# Mutating a minibinder against an ArnR1-like protein

The starting design is a 65-residue minibinder that lays its second and third helices against a largely helical surface of an ArnR1-like winged helix-turn-helix domain-containing protein from Archaeoglobus.

Starting design: SVAARIRELRRILRESKNPEVRRNIERFLRLIDRQGGGSPASVAAFLGFVRIVMPADAEEAAANQ

Target: MGDKRSRFEIFVAILKITNSGANMTKIVYGANINFKMAQSYLEELVENDFLVLDSKNGKKTYSTTDKGRDFVKKYGELQEMTE

This is the structural model for those sequences.
Amino acid sequence: MGDKRSRFEIFVAILKITNSGANMTKIVYGANINFKMAQSYLEELVENDFLVLDSKNGKKTYSTTDKGRDFVKKYGELQEMTE
Amino acid sequence: SVAARIRELRRILRESKNPEVRRNIERFLRLIDRQGGGSPASVAAFLGFVRIVMPADAEEAAANQ
């Protein structure tokens, strides 16, 4: 399903970028999305425990949870399936 | 339970109009069938993820038809 960017693909890209922690700027450029999309998507991912938000010294860092890593692993297995 | 979550994924598959959601659920169900069943953690995470990527789809399709 190559180049079609669904919410599945965008959220997975975010979870991969944030695996070791990332700020908003890294997520926006790394996932190739705009700021409004990133705000909305990060809020949903944090609310559903796929990401954790750490705020220190006015700096927000998003990090992927174990739940998020489990999903990314399974999604990778899906993409490797032959039909 | 794993069985209950798989039943919910099948319900979503029947009711979703989003081709990407449908394709990913179909692939996931085939994958876990090949693997002899899904682990509880992987099934829970997949169901949770499906629910956040289909924001309005269930409301559009399921109850108000």
């Amino acid at each position: 399903m190559g180049d079609k960017r669904s919410r599945f693909e965008i959220f997975v890209a975010i979870l991969k970028i944030t695996n070791s922690g990332a700020n908003m700027t890294k997520i926006v450029y790394g996932a190739n999305i705009n700021f409004k999309m990133a705000q909305s998507y990060l809020e949903e991912l944090v609310e559903n425990d796929f990401l954790v938000l750490d705020s220190k010294n006015g700096k927000k860092t998003y990090s992927t949870t174990d739940k998020g890593r489990d999903f990314v692993k399974k999604y990778g297995e899906l993409q490797e399936m032959t039909e | 339970s794993v069985a209950a979550r798989i039943r919910e994924l099948r319900r979503i598959l029947r009711e979703s109009k989003n081709p990407e959601v449908r394709r990913n659920i179909e692939r996931f169900l085939r994958l876990i069938d090949r693997q002899g069943g899904g682990s509880p953690a992987s099934v829970a995470a997949f169901l949770g993820f499906v629910r956040i990527v289909m924001p309005a789809d269930a409301e559009e399709a399921a109850a108000n038809q």

All structures here are predicted, and every binding outcome is computed from them rather than measured.

Binder helix 3 sets F46, F49, V50, I52 and V53 against an aromatic patch formed by target F8, F11, F50 and F71. Binder helix 2 meets target S6 and F8 near its start, then covers target K74 and L78 with F28 and L31. Mutations always refer to the binder, and the parent is the best design so far.

## Step 1: E20S/F28E

Binder E20 hydrogen-bonds to target S6 near the like-charged E9, while binder F28 rests on target K74 and L78. The prediction is that E20S/F28E renders the binder far less potent than the parent. The variant cannot be placed reliably on the target. Putting a carboxylate on a nonpolar surface is a plausible cause, although the two mutations are not separated. Both are dropped.

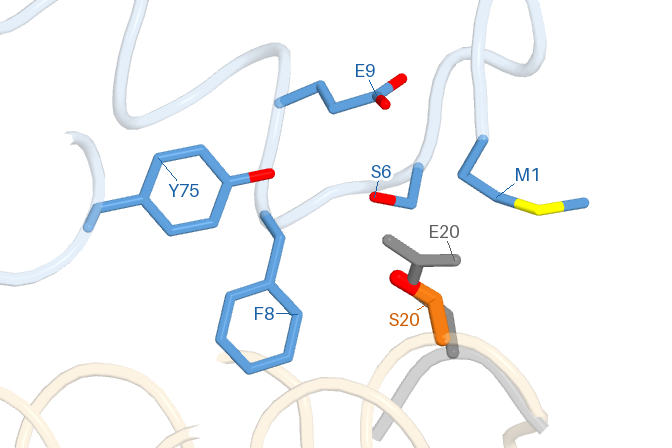
E20S, laid onto the parent's pose, with the old side chain gray, the new one orange, and target residues including S6, F8 and E9 blue. Only one of the repeated predictions is pictured each time, with dashes for its possible hydrogen bonds; only those that persist from model to model count as bonds in the text.

## Step 2: F46Y

Binder F46 lies against target F71 and L78. With the parent as baseline, F46Y sharply lowers predicted affinity. No dependable bound arrangement emerges. Tyrosine adds only a hydroxyl, which suggests that this spot lacks room or a hydrogen-bond partner for it. F46 stays.

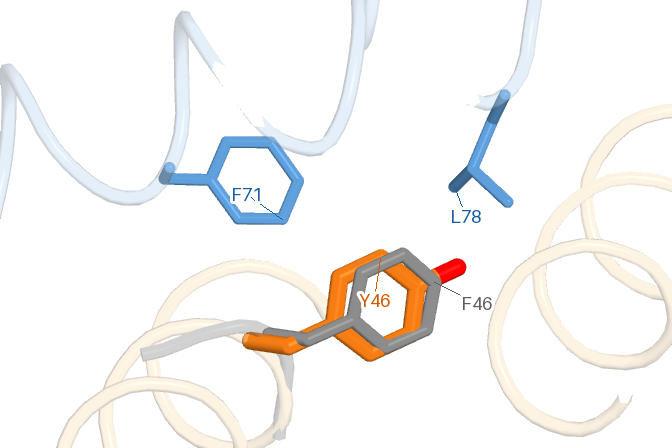
F46Y beside target F71 and L78.

## Step 3: P55K

Binder P55, in helix 3, only grazes target R7. The binder bearing P55K is predicted to outperform the parent by a wide margin. K55 lies along target E44 and forms a salt bridge with it, and elsewhere binder N24 gains a hydrogen bond to target Q79. The charge pair probably helps, as may the removal of a proline, which cannot donate a helical backbone hydrogen bond. P55K is carried forward.

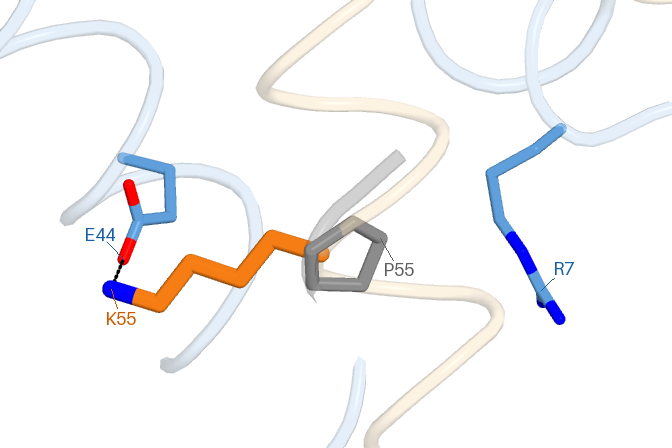
P55K with target R7 and E44.

## Step 4: E20D/A56K

In the new parent, E20 touches target S6, and binder A56, in helix 3, touches target R7 and F11. E20D/A56K leaves the modelled hold on the target tighter than the parent's. D20 keeps the S6 contact. K56 reaches across target R7, Y41 and E44, with a hydrogen bond to S40 and a salt bridge to E44. That longer reach is the likelier source of the gain, but neither mutation is tested alone. Both are kept.

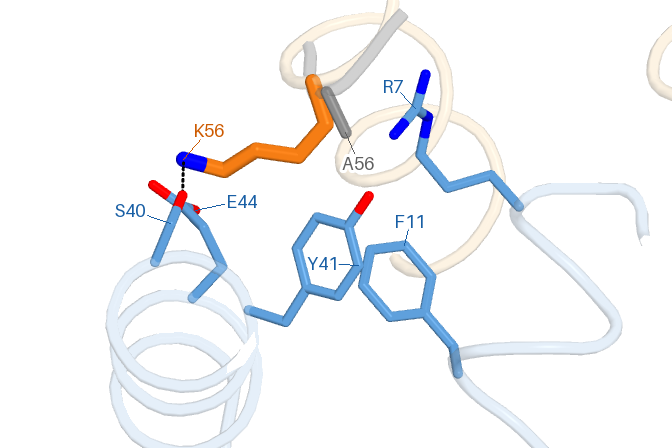
A56K among target R7, F11, S40, Y41 and E44.

## Step 5: F28I

The ring of binder F28 covers target K74 and L78. The F28I variant is computed to be a much weaker binder than the parent. I28 hardly reaches L78, and other helix 2 contacts disappear, including binder V21 with target F8 and binder R27 with target L78. A shorter, branched side chain apparently cannot seat the helix as the ring does, despite being hydrophobic. F28 stays.

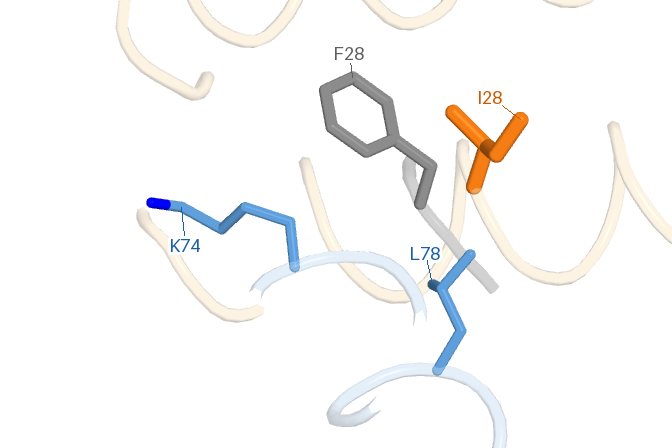
F28I next to target K74 and L78.

## Step 6: F49M

Binder F49 sits amid target F8, F11, F50 and F71. By prediction, F49M makes the binder more potent than the parent. M49 retains these partners and also reaches target L45, while binder K56 gains a backbone hydrogen bond to target R7. Flexible methionine may fit between the target's rings better than another rigid ring. F49M joins the parent.

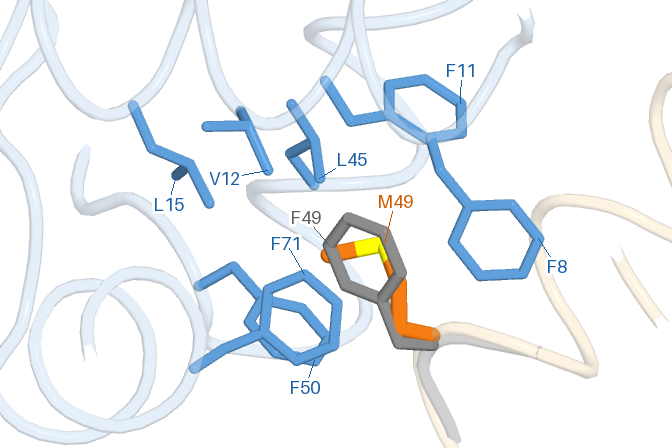
F49M with surrounding target residues, including F8, F11, L45, F50 and F71.

## Step 7: F28Y

Binder F28 still leans on target K74 and L78. F28Y keeps predicted affinity at about the parent's baseline. Y28 covers the same residues, and binder Q35 gains a hydrogen bond to target K74. Taken with F28I, this suggests that the ring is what matters and that a hydroxyl can be accommodated here. The parent is unchanged.

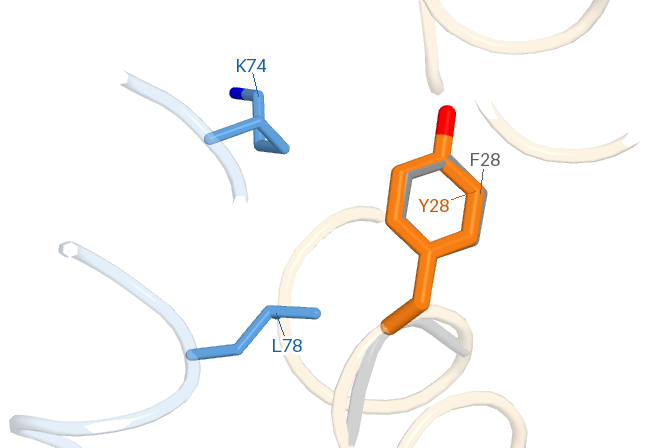
F28Y against target K74 and L78.

## Step 8: K56L

Binder K56 contacts target R7, S40 and Y41 and pairs with E44. The binder bearing K56L is expected to perform much like the parent. L56 gives up the polar bonds but nestles against target R7, F11, Y41 and E44. Packing may compensate, so a side chain large enough to reach Y41 and E44 could matter more than charge. K56 is retained.

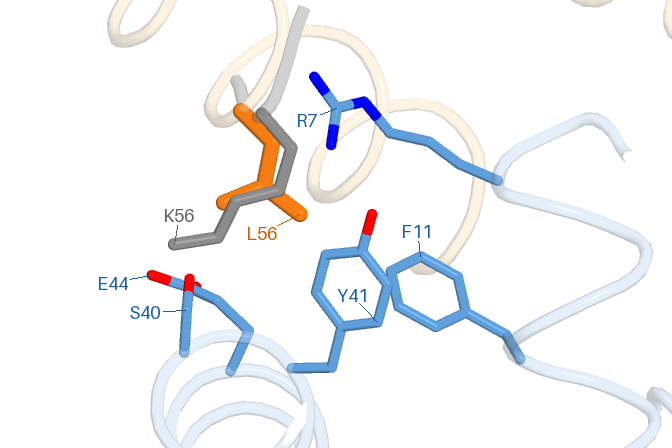
K56L among target R7, F11, S40, Y41 and E44.

## Step 9: A45S

Binder A45, in helix 3, touches target K67. A45S leaves the predicted hold about as it is in the parent. S45 makes the same contact, probably because serine is nearly as small and its hydroxyl is easily tolerated beside a lysine. It is not carried forward.

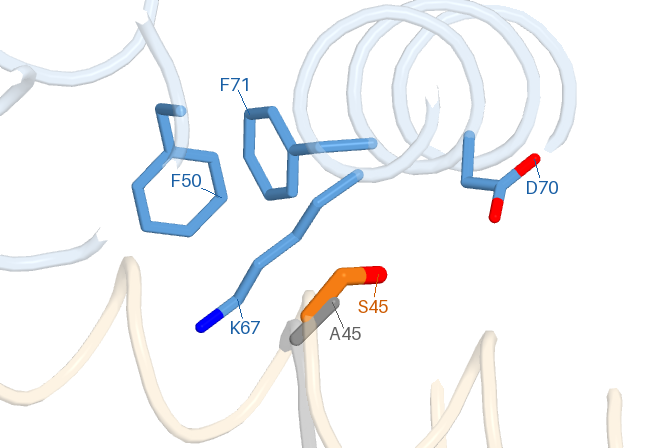
A45S near target F50, K67, D70 and F71.

## Step 10: A61E

Binder A61, late in helix 3, has no consistent partner on the target. The A61E variant is essentially no different from the parent in computed binding. E61 finds no lasting partner either, so its charge presumably sits in solvent. The parent stands.

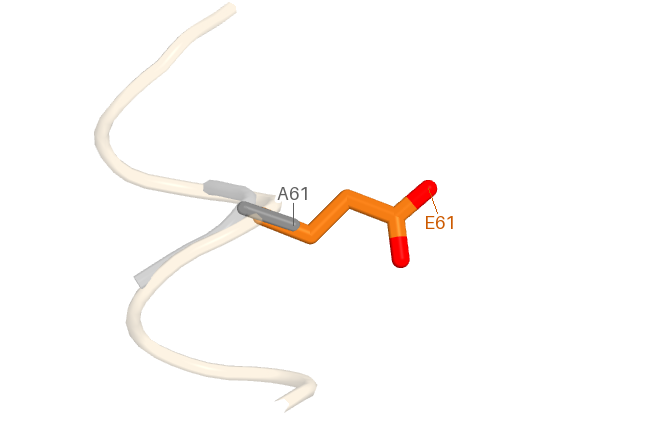
A61E, with no target residue close enough to draw.

## Step 11: D20I

Binder D20 lies against target S6 and F8. D20I is predicted to leave the binder about as potent as the parent. I20 touches the same pair, while farther along helix 2 the hydrogen bonds to target Q79 are lost and one to target K74 appears. Position 20 seems not to need a charge. D20 stays.

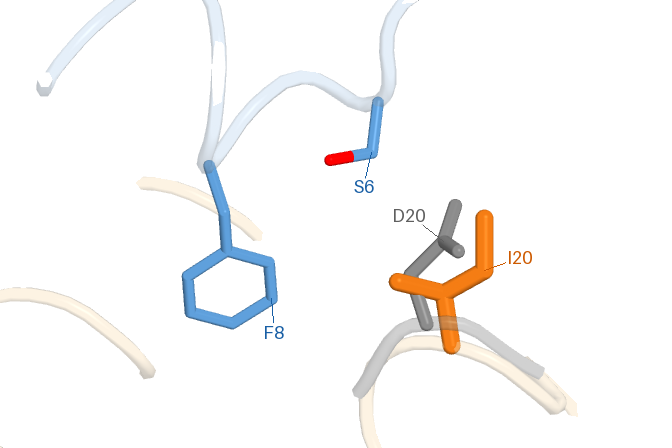
D20I beside target S6 and F8.

## Step 12: V21T

Binder V21, in helix 2, rests on target F8. Against the parent, V21T holds modelled affinity near baseline. T21 only brushes F8, and binder D20 trades its own F8 contact for a hydrogen bond to target S6. Either this packing contributes little or the new bond offsets its loss. V21 is retained.

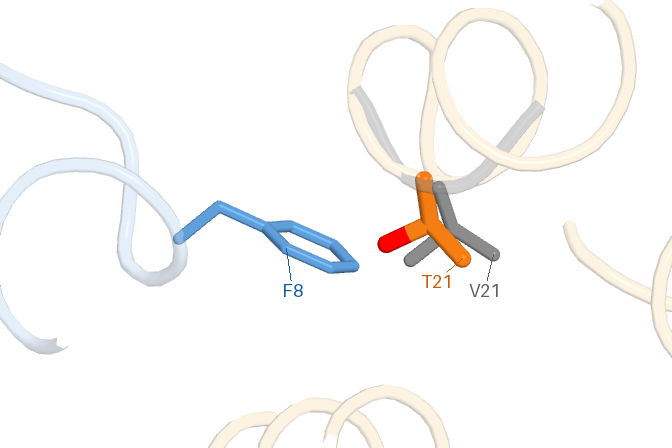
V21T beside target F8.

## Step 13: V53L/E60S

In binder helix 3, V53 fits against target R7, F8 and F11, and binder E60 forms a salt bridge with target R7. In the predictions, the binder bearing V53L/E60S falls far short of the parent. L53 keeps the same neighbours, S60 scarcely reaches R7, and binder D20 and V21 come off target F8. The larger leucine may wedge the surfaces apart, the lost salt bridge may be costly, or both. Neither mutation is kept.

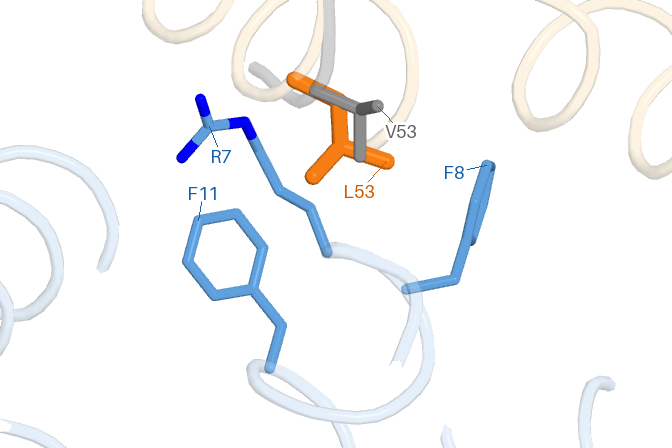
V53L against target R7, F8 and F11.

## Step 14: E60D

Binder E60, paired with target R7, is shortened by one methylene. E60D leaves the computed grip on the target about level with the parent's. D60 still forms the salt bridge, which suggests that the flexible arginine can meet an acid of either length. The parent keeps E60.

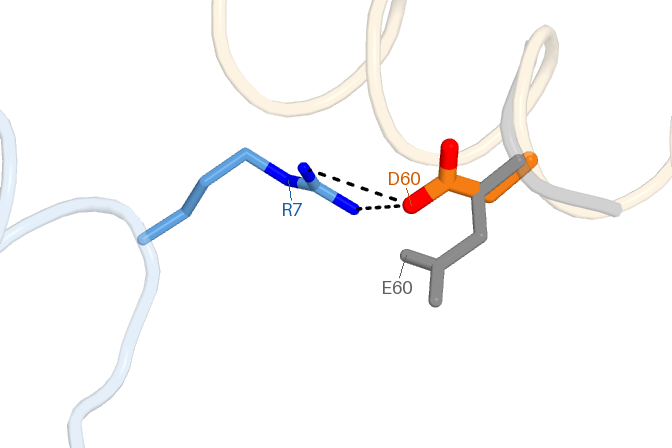
E60D with target R7.

## Step 15: R27F/V50L

Binder R27, in helix 2, lies over target L78 and M81 and hydrogen-bonds to Q79, while binder V50 touches target F8. The R27F/V50L variant is predicted to bind far more weakly than the parent. F27 contacts target T82 instead of the arginine's partners. L50 stays on F8, but binder V21 loses that ring and binder F46 loses target F71. Extra bulk at position 50 may disturb the core, though its effect cannot be separated from the loss of R27. Both mutations are dropped.

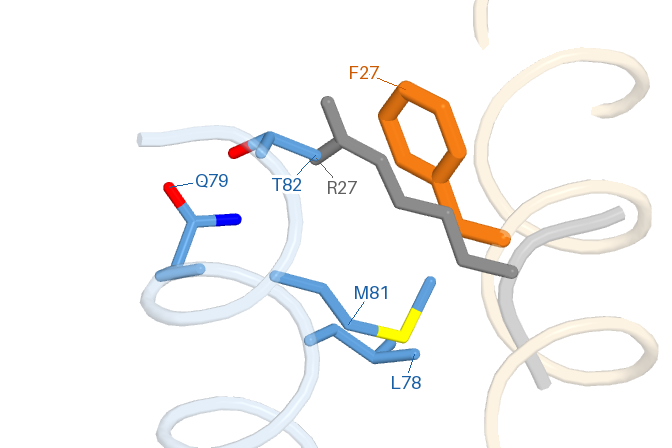
R27F near target L78, Q79, M81 and T82.

## Step 16: R30E/E59N

Binder R30, in helix 2, touches target M81, and binder E59, in helix 3, sits near the like-charged target E44. R30E/E59N is expected to make the binder less potent than the parent. E30 still touches M81, N59 has no regular partner, and binder K56 loses its backbone hydrogen bond to target R7. That bond also vanishes in neutral steps, so the contacts do not explain the decline well. Repulsion between E30 and nearby target E83 is one possibility. The parent is unchanged.

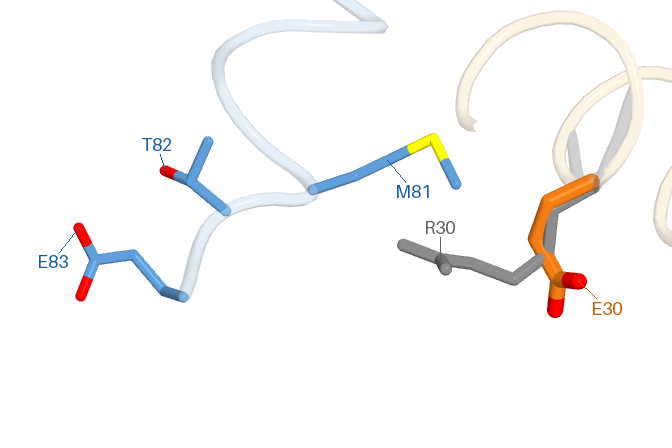
R30E near target M81, T82 and E83.

## The best design: E20D/F49M/P55K/A56K

The variant from step 6 ranks best, with predicted binding far stronger than that of the start.

Final design: SVAARIRELRRILRESKNPDVRRNIERFLRLIDRQGGGSPASVAAFLGMVRIVMKKDAEEAAANQ

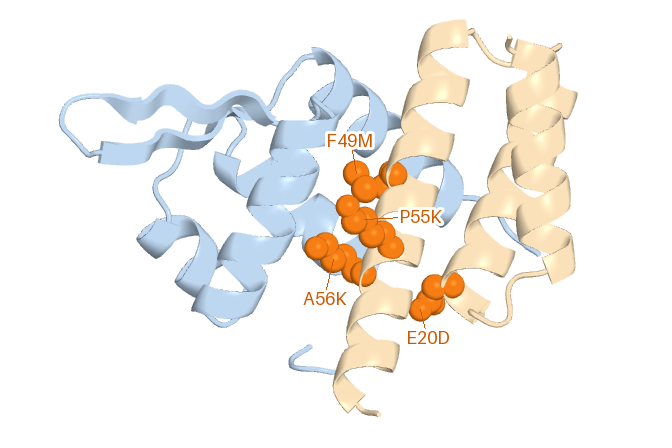
The final complex, with the target pale blue, the binder pale orange, and side chains that differ from the start as orange spheres.

## What this target wants from a binder

The predictions favor a closely fitted nonpolar face over target F8, F11, F50 and F71, supplied by binder F46, M49, V50, I52 and V53. Methionine is preferred to phenylalanine at 49, and tyrosine is disfavored at 46. Valine is the safer choice at 50 and 53, although leucine at each appears only alongside another mutation. On helix 2, they favor an aromatic ring at 28 over target K74 and L78, where isoleucine does poorly, as does the pair containing glutamate.

Around this core, the favored design has lysine rather than proline at binder position 55, facing target E44, and lysine or leucine at 56. An acid at binder position 60, for target R7, and arginines at 27 and 30 look worth keeping, though the evidence against replacing them comes from paired mutations. Binder positions 20, 21, 45 and 61 accept the single substitutions tried with little change in predicted binding.